# Sequence variants of a minibinder against a bacterial nucleotidyltransferase domain protein

The target is a nucleotidyltransferase domain protein from bacteria.

Target sequence: MIDKKTIEEVKNRLVKTYNPLAIYIFGSYAWGSPTEDSDLDLLIIIDKSNEKSYSRSIAGHKALFGVGISKDIIIYTKEEFDKISENITTLGYKIKREGELIYARA

Starting binder sequence: SQEERELAERLLREVDREFEKFENVARELPENPDDLIQSIREFFRAARKSRALREIRNFIKLLKKLIRRLRAAQ

Computed backbone of the complex, before any changes:
Amino acid sequence: MIDKKTIEEVKNRLVKTYNPLAIYIFGSYAWGSPTEDSDLDLLIIIDKSNEKSYSRSIAGHKALFGVGISKDIIIYTKEEFDKISENITTLGYKIKREGELIYARA
Amino acid sequence: SQEERELAERLLREVDREFEKFENVARELPENPDDLIQSIREFFRAARKSRALREIRNFIKLLKKLIRRLRAAQ
């Protein structure tokens, strides 16, 4: 179980790292029953990126080093997220509907 | 304790195996993998320096996830 203070610390570090448009929690922490082995699943929406999607998360994992949580980090651009969330069968669509929005840029 | 030391040794051997696997998969990408590999190597050094078993376990999980995603991208 991850407490609210830890979630806030995670959010603060990721905001500093990515200057994102939004951060969602998804997966078992958002719509399921998390266990001790469950990852905190994080989706971070950014303006744009020159990196392949699999490389984008490295900065986030570095930023969260020492927090001591098991986590998974996915980074999409706004354009990518809008596209993948159009289809009701996608994870992106589910995150939009059932995800926990923990940060949105004003 | 002796049990904790044995666990740490087992985890470090697993880190070595997973990192070698990650390097092999990364080299199959169409792009030059050197920056990615170096970034992960630096992360490995930080995890080892911390000497926290939880951080080493989390790094193993990260490596396994990266390997899966790299294979899916091929």

All structures and binding effects described here are computed predictions, not measurements.

## Candidate 1: E31A/F43D/A73S

In the starting binder, loop residue Glu31 forms a salt bridge with target Lys52. Phe43, in helix 2, lies against target His61, Lys62 and Phe65, while Ala73, in helix 3, meets target Tyr54.

The E31A/F43D/A73S variant's engagement with the target likely fades sharply, so the starting design remains the running best. The variant cannot be placed reliably on the target. Burying a charge at position 43 is a plausible cause, although the mutations are not separated.

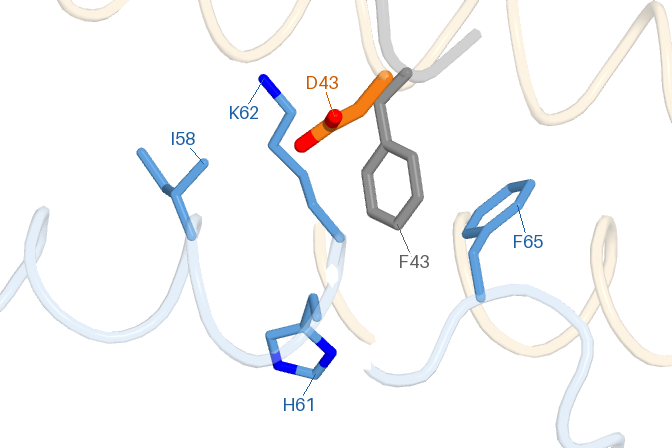
F43D is shown with the old side chain in gray, the new one in orange, and target Ile58, His61, Lys62 and Phe65 in blue. Each close-up shows one of several predicted models, with close polar atoms joined by dashes; some don't hold up in repeat predictions, and the text doesn't count them.

## Candidate 2: F43L

Leucine replaces the binder's Phe43, whose ring contacts target His61, Lys62 and Phe65.

The predicted effect of F43L on binding is positive, and the mutation is carried forward. Leu43 retains target His61 and Lys62 but leaves Phe65, and binder Glu55 loses its hydrogen bond to the backbone of target Gly66. These losses do not explain the gain; a smaller hydrophobic group may simply fit more comfortably.

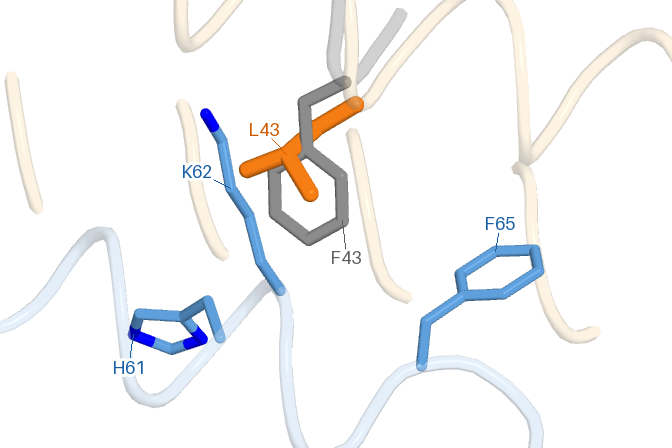
F43L is shown beside target His61, Lys62 and Phe65.

## Candidate 3: L43Y/N58M/K61H

Binder Leu43 rests against target His61 and Lys62. In helix 3, Asn58 hydrogen-bonds to the backbone of target Ile69 and touches target Ser70, to which binder Lys61 donates a hydrogen bond.

Built from the running best, L43Y/N58M/K61H is predicted to be much the weaker binder and is discarded. No dependable model of the complex emerges. Tyrosine may crowd position 43, and methionine lacks asparagine's hydrogen-bonding amide, but no one mutation can be blamed.

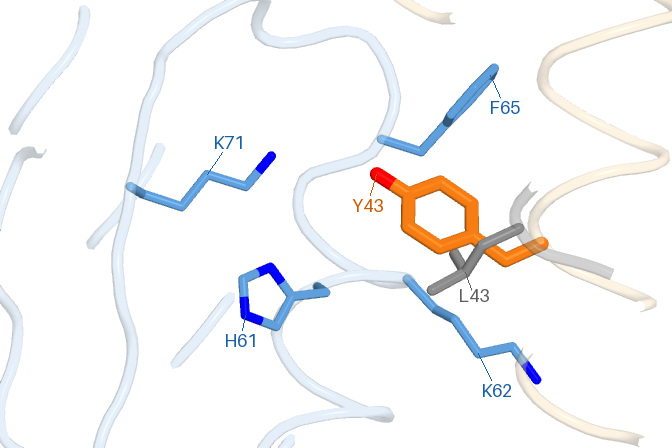
L43Y is shown with target His61, Lys62, Phe65 and Lys71.

## Candidate 4: A47T

Ala47, in the binder's helix 2, only grazes target Phe65.

When you put A47T into the binder, predicted affinity for the target rises, giving a new running best. Thr47 is similarly marginal, but binder Leu43 now reaches target Phe65, and binder Glu55 recovers its bond to target Gly66. Meanwhile, binder Leu36 and Leu43 lose target Ile58 and His61, respectively. The benefit may be indirect, arising as the binder settles toward the target's Phe65 loop.

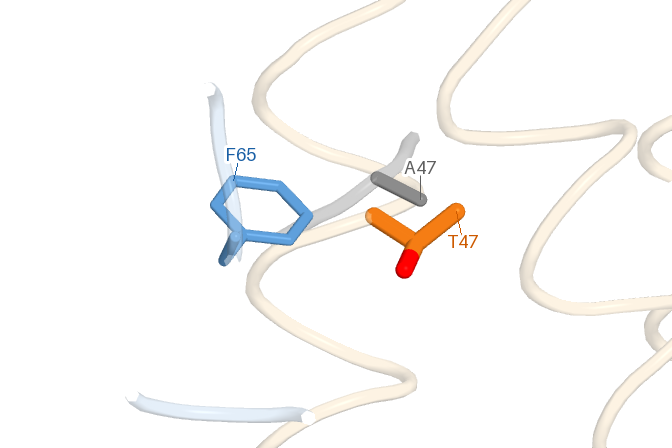
A47T is shown next to target Phe65.

## Candidate 5: N58Y/K65V

In helix 3, binder Asn58 hydrogen-bonds to the backbone of target Ile69, and binder Lys65 forms salt bridges with target Asp39 and Asp72.

Against the running best, N58Y/K65V likely loses on binding and is dropped. Tyr58 lies along target Gly68, Ile69 and Ser70 and bonds to the Gly68 backbone, whereas Val65 scarcely reaches target Asp72. The added packing probably fails to repay the loss of a positive charge facing acidic residues.

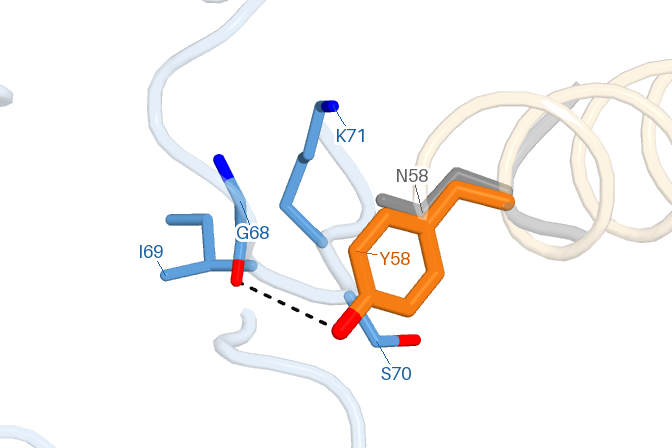
N58Y is shown along target Gly68, Ile69, Ser70 and Lys71.

## Candidate 6: R54V/L70I

Early in helix 3, binder Arg54 contacts target Gly68 and hydrogen-bonds to its backbone. Near the other end, binder Leu70 leans on target Tyr54.

Once R54V/L70I is made, the binder is expected to grip the target more tightly, and both mutations are kept. Val54 covers target Gly68 and Ile69, while Ile70 stays on target Tyr54. New hydrogen bonds join binder Ser39 to target Lys62 and binder Lys65 to the backbone of target Ile73. Binder Glu31 and Leu36 lose packing against target Lys52 and Tyr54, and the bridge from Lys65 to target Asp39 breaks. Compact branched side chains may seat the helix better, though their separate contributions are unknown.

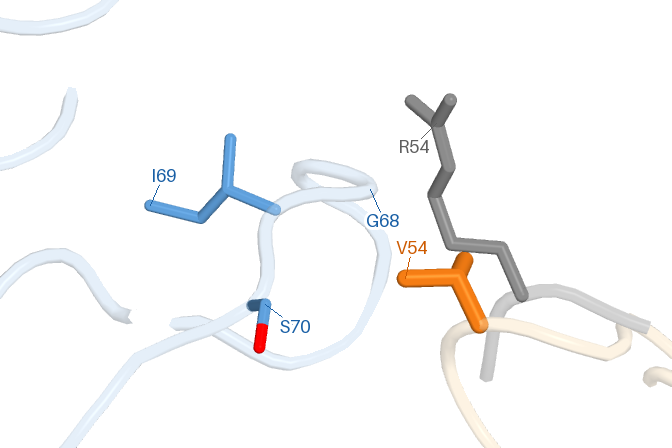
R54V is shown with target Gly68, Ile69 and Ser70.

## Candidate 7: A46F/I70Y

The binder's Ala46, in helix 2, and Ile70, in helix 3, contact target Phe65 and Tyr54, respectively.

The A46F/I70Y variant's engagement with the target likely weakens greatly, and the running best stands. Both new rings keep those partners, but the hydrogen bonds from binder Ser39 to target Lys62 and binder Lys65 to target Ile73 disappear. Extra bulk at one or both sites may prop the surfaces apart.

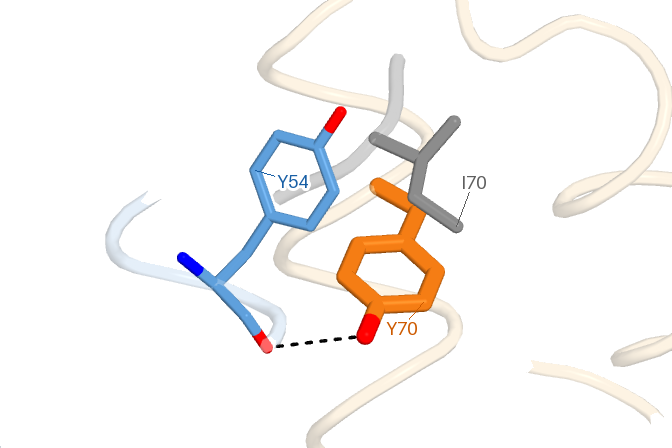
I70Y is shown beside target Tyr54.

## Candidate 8: L62R

Binder Leu62, midway along helix 3, sits against target His61.

The computed effect of L62R on binding is strongly negative, so leucine stays. Arg62 keeps that contact and adds a salt bridge with target Asp72. However, binder Ser39 and Glu55 lose hydrogen bonds to target Lys62 and Gly68, and binder Val54 leaves target Ile69. Accommodating a long, charged side chain here appears to cost more than the ion pair returns.

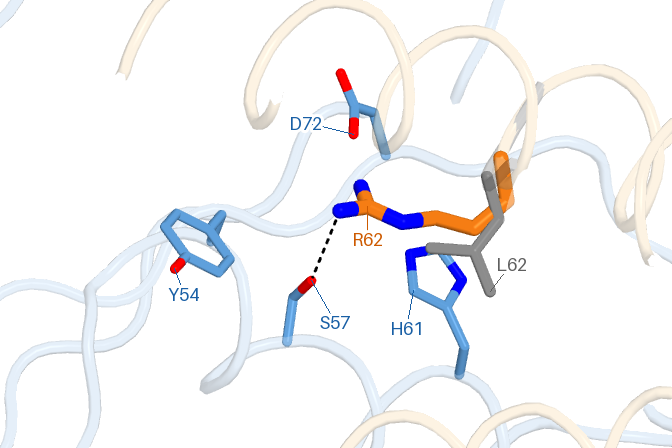
L62R is shown among target Tyr54, Ser57, His61 and Asp72.

## Candidate 9: R69G

In the running best, Arg69 of helix 3 lies against target Tyr54.

The R69G variant is modelled as the stronger binder and becomes the running best. Gly69 hardly meets target Tyr54, but binder Val54 extends its contact to target Ser70. Glycine usually destabilizes helices, so the gain suggests that the large arginine hinders the fit. The contacts offer only a partial explanation.

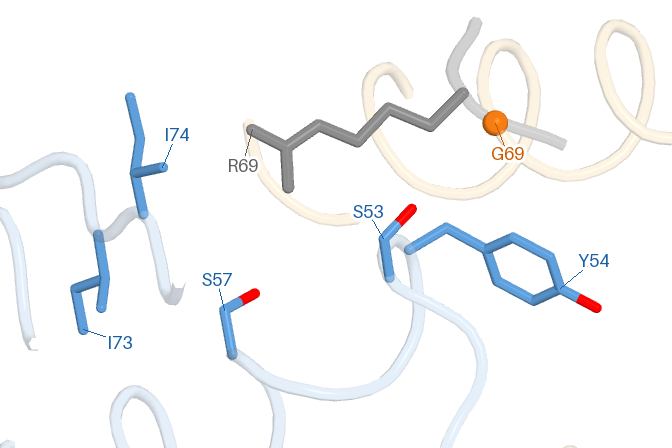
R69G is shown near target Ser53, Tyr54, Ser57, Ile73 and Ile74.

## Candidate 10: E42Q/A46Y/L66I

In the binder's helix 2, Glu42 forms a salt bridge with target Lys62, and Ala46 touches target Phe65. In helix 3, Leu66 spans target Tyr54 and Ile58.

When you put E42Q/A46Y/L66I into the binder, predicted affinity roughly holds, and the running best is unchanged. Gln42 hydrogen-bonds to target Lys62, Tyr46 stays on target Phe65, and Ile66 keeps only target Ile58. Each change may be tolerated, or gains and losses may cancel.

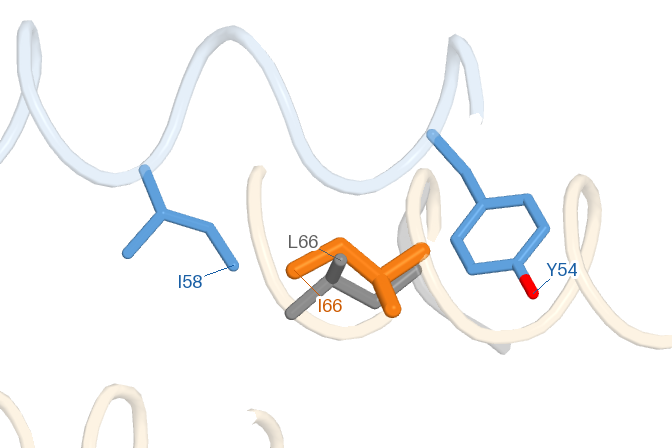
L66I is shown with target Tyr54 and Ile58.

## Candidate 11: L29W

Leu29, in the binder's helix 1, makes only glancing contact with target Tyr54.

Against the running best, L29W likely loses on binding and is set aside. Trp29 lies against target Lys52 instead. The large ring may fit awkwardly at this edge, but the contacts show no clear cause.

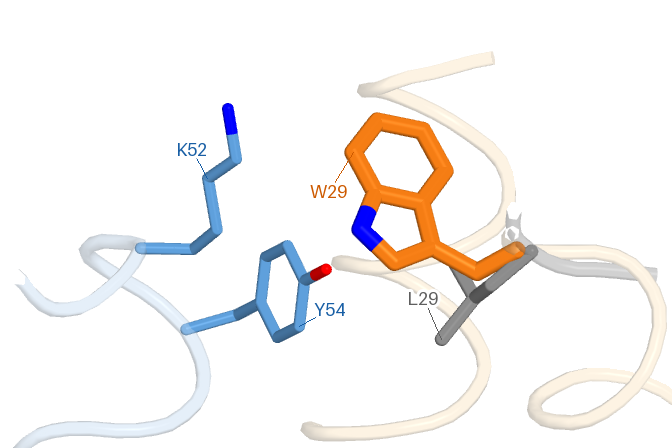
L29W is shown near target Lys52 and Tyr54.

## Candidate 12: A46L

The methyl group of binder Ala46 touches target Phe65.

Once A46L is made, the binder is expected to grip about as tightly as the running best, so alanine is retained. Leu46 meets the same ring and gains no other partner. The position seems to have room for a larger side chain without rewarding it.

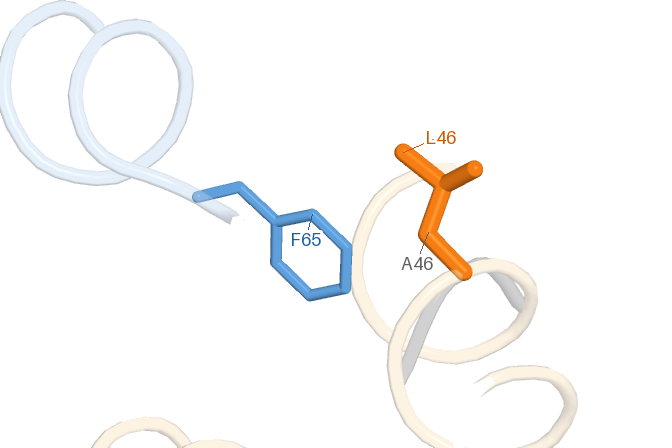
A46L is shown beside target Phe65.

## Candidate 13: E42Y/T47F/L66M

Binder Glu42 pairs with target Lys62, binder Thr47 brushes target Phe65, and binder Leu66 contacts target Tyr54 and Ile58.

The E42Y/T47F/L66M variant's engagement with the target likely fades markedly, and it is not kept. Tyr42 has no stable partner, Phe47 presses on target Phe65, and Met66 retains only target Ile58. Binder Leu43 loses target Phe65, and binder Ser39 no longer bonds to target Lys62. Stripping that lysine of its polar partners is probably costly, and Phe47 may displace Leu43.

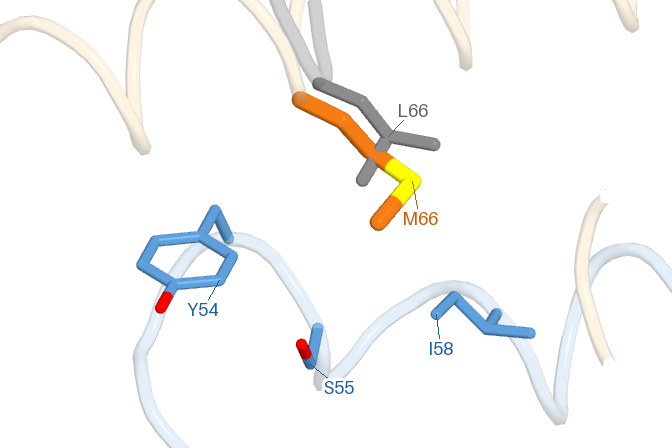
L66M is shown with target Tyr54, Ser55 and Ile58.

## Candidate 14: E23V/P30V/I40V

The binder's Glu23, in helix 1, and Pro30, in the following loop, have no lasting target contact. Ile40, in helix 2, rests on target Ile58.

The predicted effect of E23V/P30V/I40V on binding is positive, and all three mutations are carried forward. Val23 still has no partner, Val30 lightly meets target Tyr54, and Val40 keeps target Ile58. Such similar contacts leave the gain unexplained, and it cannot be assigned to one mutation.

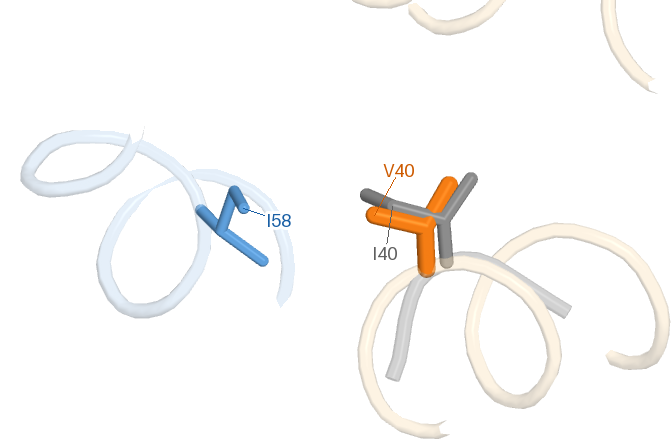
I40V is shown next to target Ile58.

## Candidate 15: E31P

In the running best, loop residue Glu31 makes no persistent contact with the target.

The E31P variant is predicted to be neither appreciably stronger nor weaker as a binder, and is not adopted. Pro31 also lacks a partner, so there is probably little interaction here to lose.

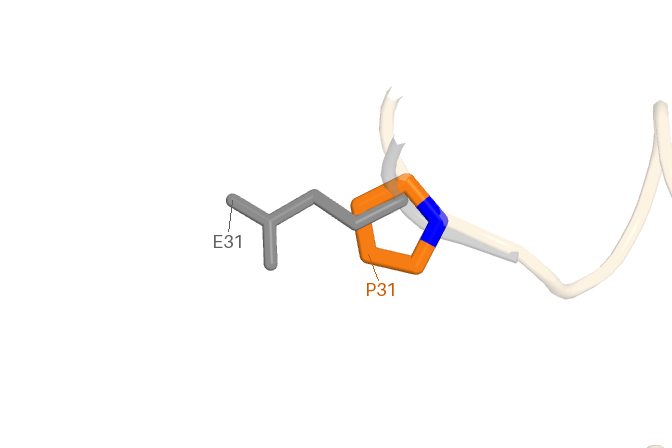
E31P is shown with no target residue close enough to draw.

## Candidate 16: L53P

Binder Leu53, near the beginning of helix 3, has no consistent target partner.

When you put L53P into the binder, computed affinity stays about level, and the running best stands. Pro53 does not engage the target either. Binder Leu43 gains target His61 and binder Lys61 bonds to the backbone of target Lys71, while binder Ser50 leaves target Phe65. These shifts may offset one another, and proline is generally least disruptive in a helix's first turn.

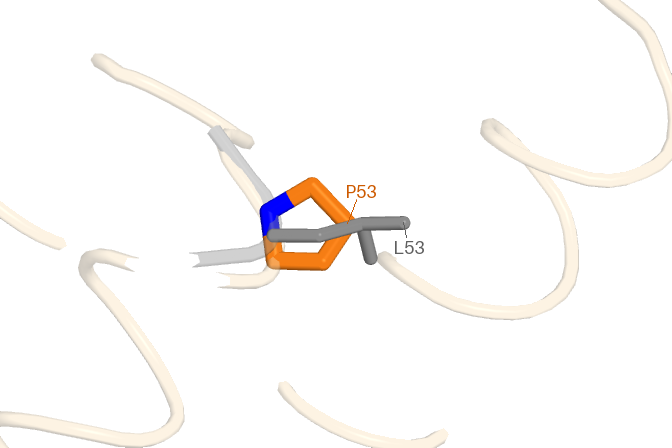
L53P is shown without target residues, as none lies near enough.

## Candidate 17: S39D

Ser39, in the binder's helix 2, has both backbone and side-chain hydrogen bonds with target Lys62.

Once S39D is made, the binder is expected to hold the target about as tightly as before, so serine stays. Asp39 keeps the backbone bond and forms a salt bridge with that lysine, while binder Lys65 loses its bond to target Ile73. Since binder Glu42 already pairs with the lysine, another acid may add little.

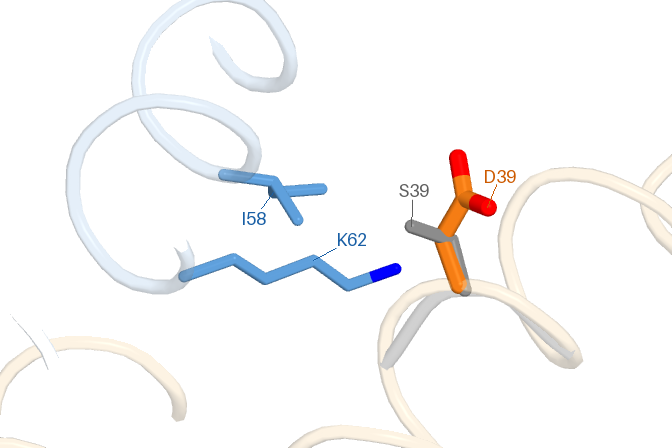
S39D is shown with target Ile58 and Lys62.

## The resulting design

The best design overall is candidate 14, which carries E23V/P30V/I40V/F43L/A47T/R54V/R69G/L70I relative to the start. It is predicted to bind far better than the starting design, and its interface is modelled with confidence.

Final binder sequence: SQEERELAERLLREVDREFEKFVNVARELVENPDDLIQSVRELFRATRKSRALVEIRNFIKLLKKLIRGIRAAQ

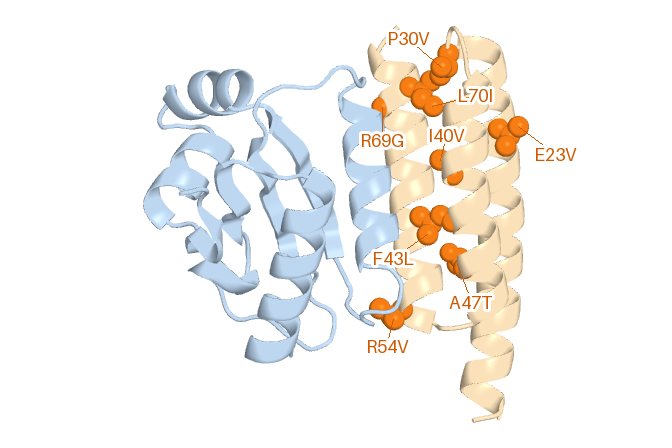
The final complex is shown with the target in pale blue, the binder in pale orange, and side chains that differ from the start as orange spheres.

## What this target wants from a binder

The predictions favor small to medium nonpolar side chains on helices 2 and 3. Binder Leu43 and Ala46 meet target Phe65, with Thr47 alongside, and binder Leu62 covers target His61. Binder Val40, Leu66, Ile70 and Ala73 share the target's Tyr54 and Ile58 patch, while binder Val54 lies along target Gly68 to Ser70. Leucine is preferred to phenylalanine at binder position 43, and glycine to arginine at 69.

Around this packing, the models favor polar partners: binder Ser39 and Glu42 for target Lys62, binder Glu55 and Asn58 for the target backbone between Gly66 and Lys71, and binder Lys61 and Lys65 for target Asp39 and Asp72.

The predictions argue against arginine at binder position 62 and tryptophan at 29. With less certainty, because the mutations come in groups, they also disfavor aspartate or tyrosine at 43, aromatic rings at 47 or 70, and removal of Asn58 or Lys65. Extra bulk at 46 or extra charge at 39 brings no clear predicted gain.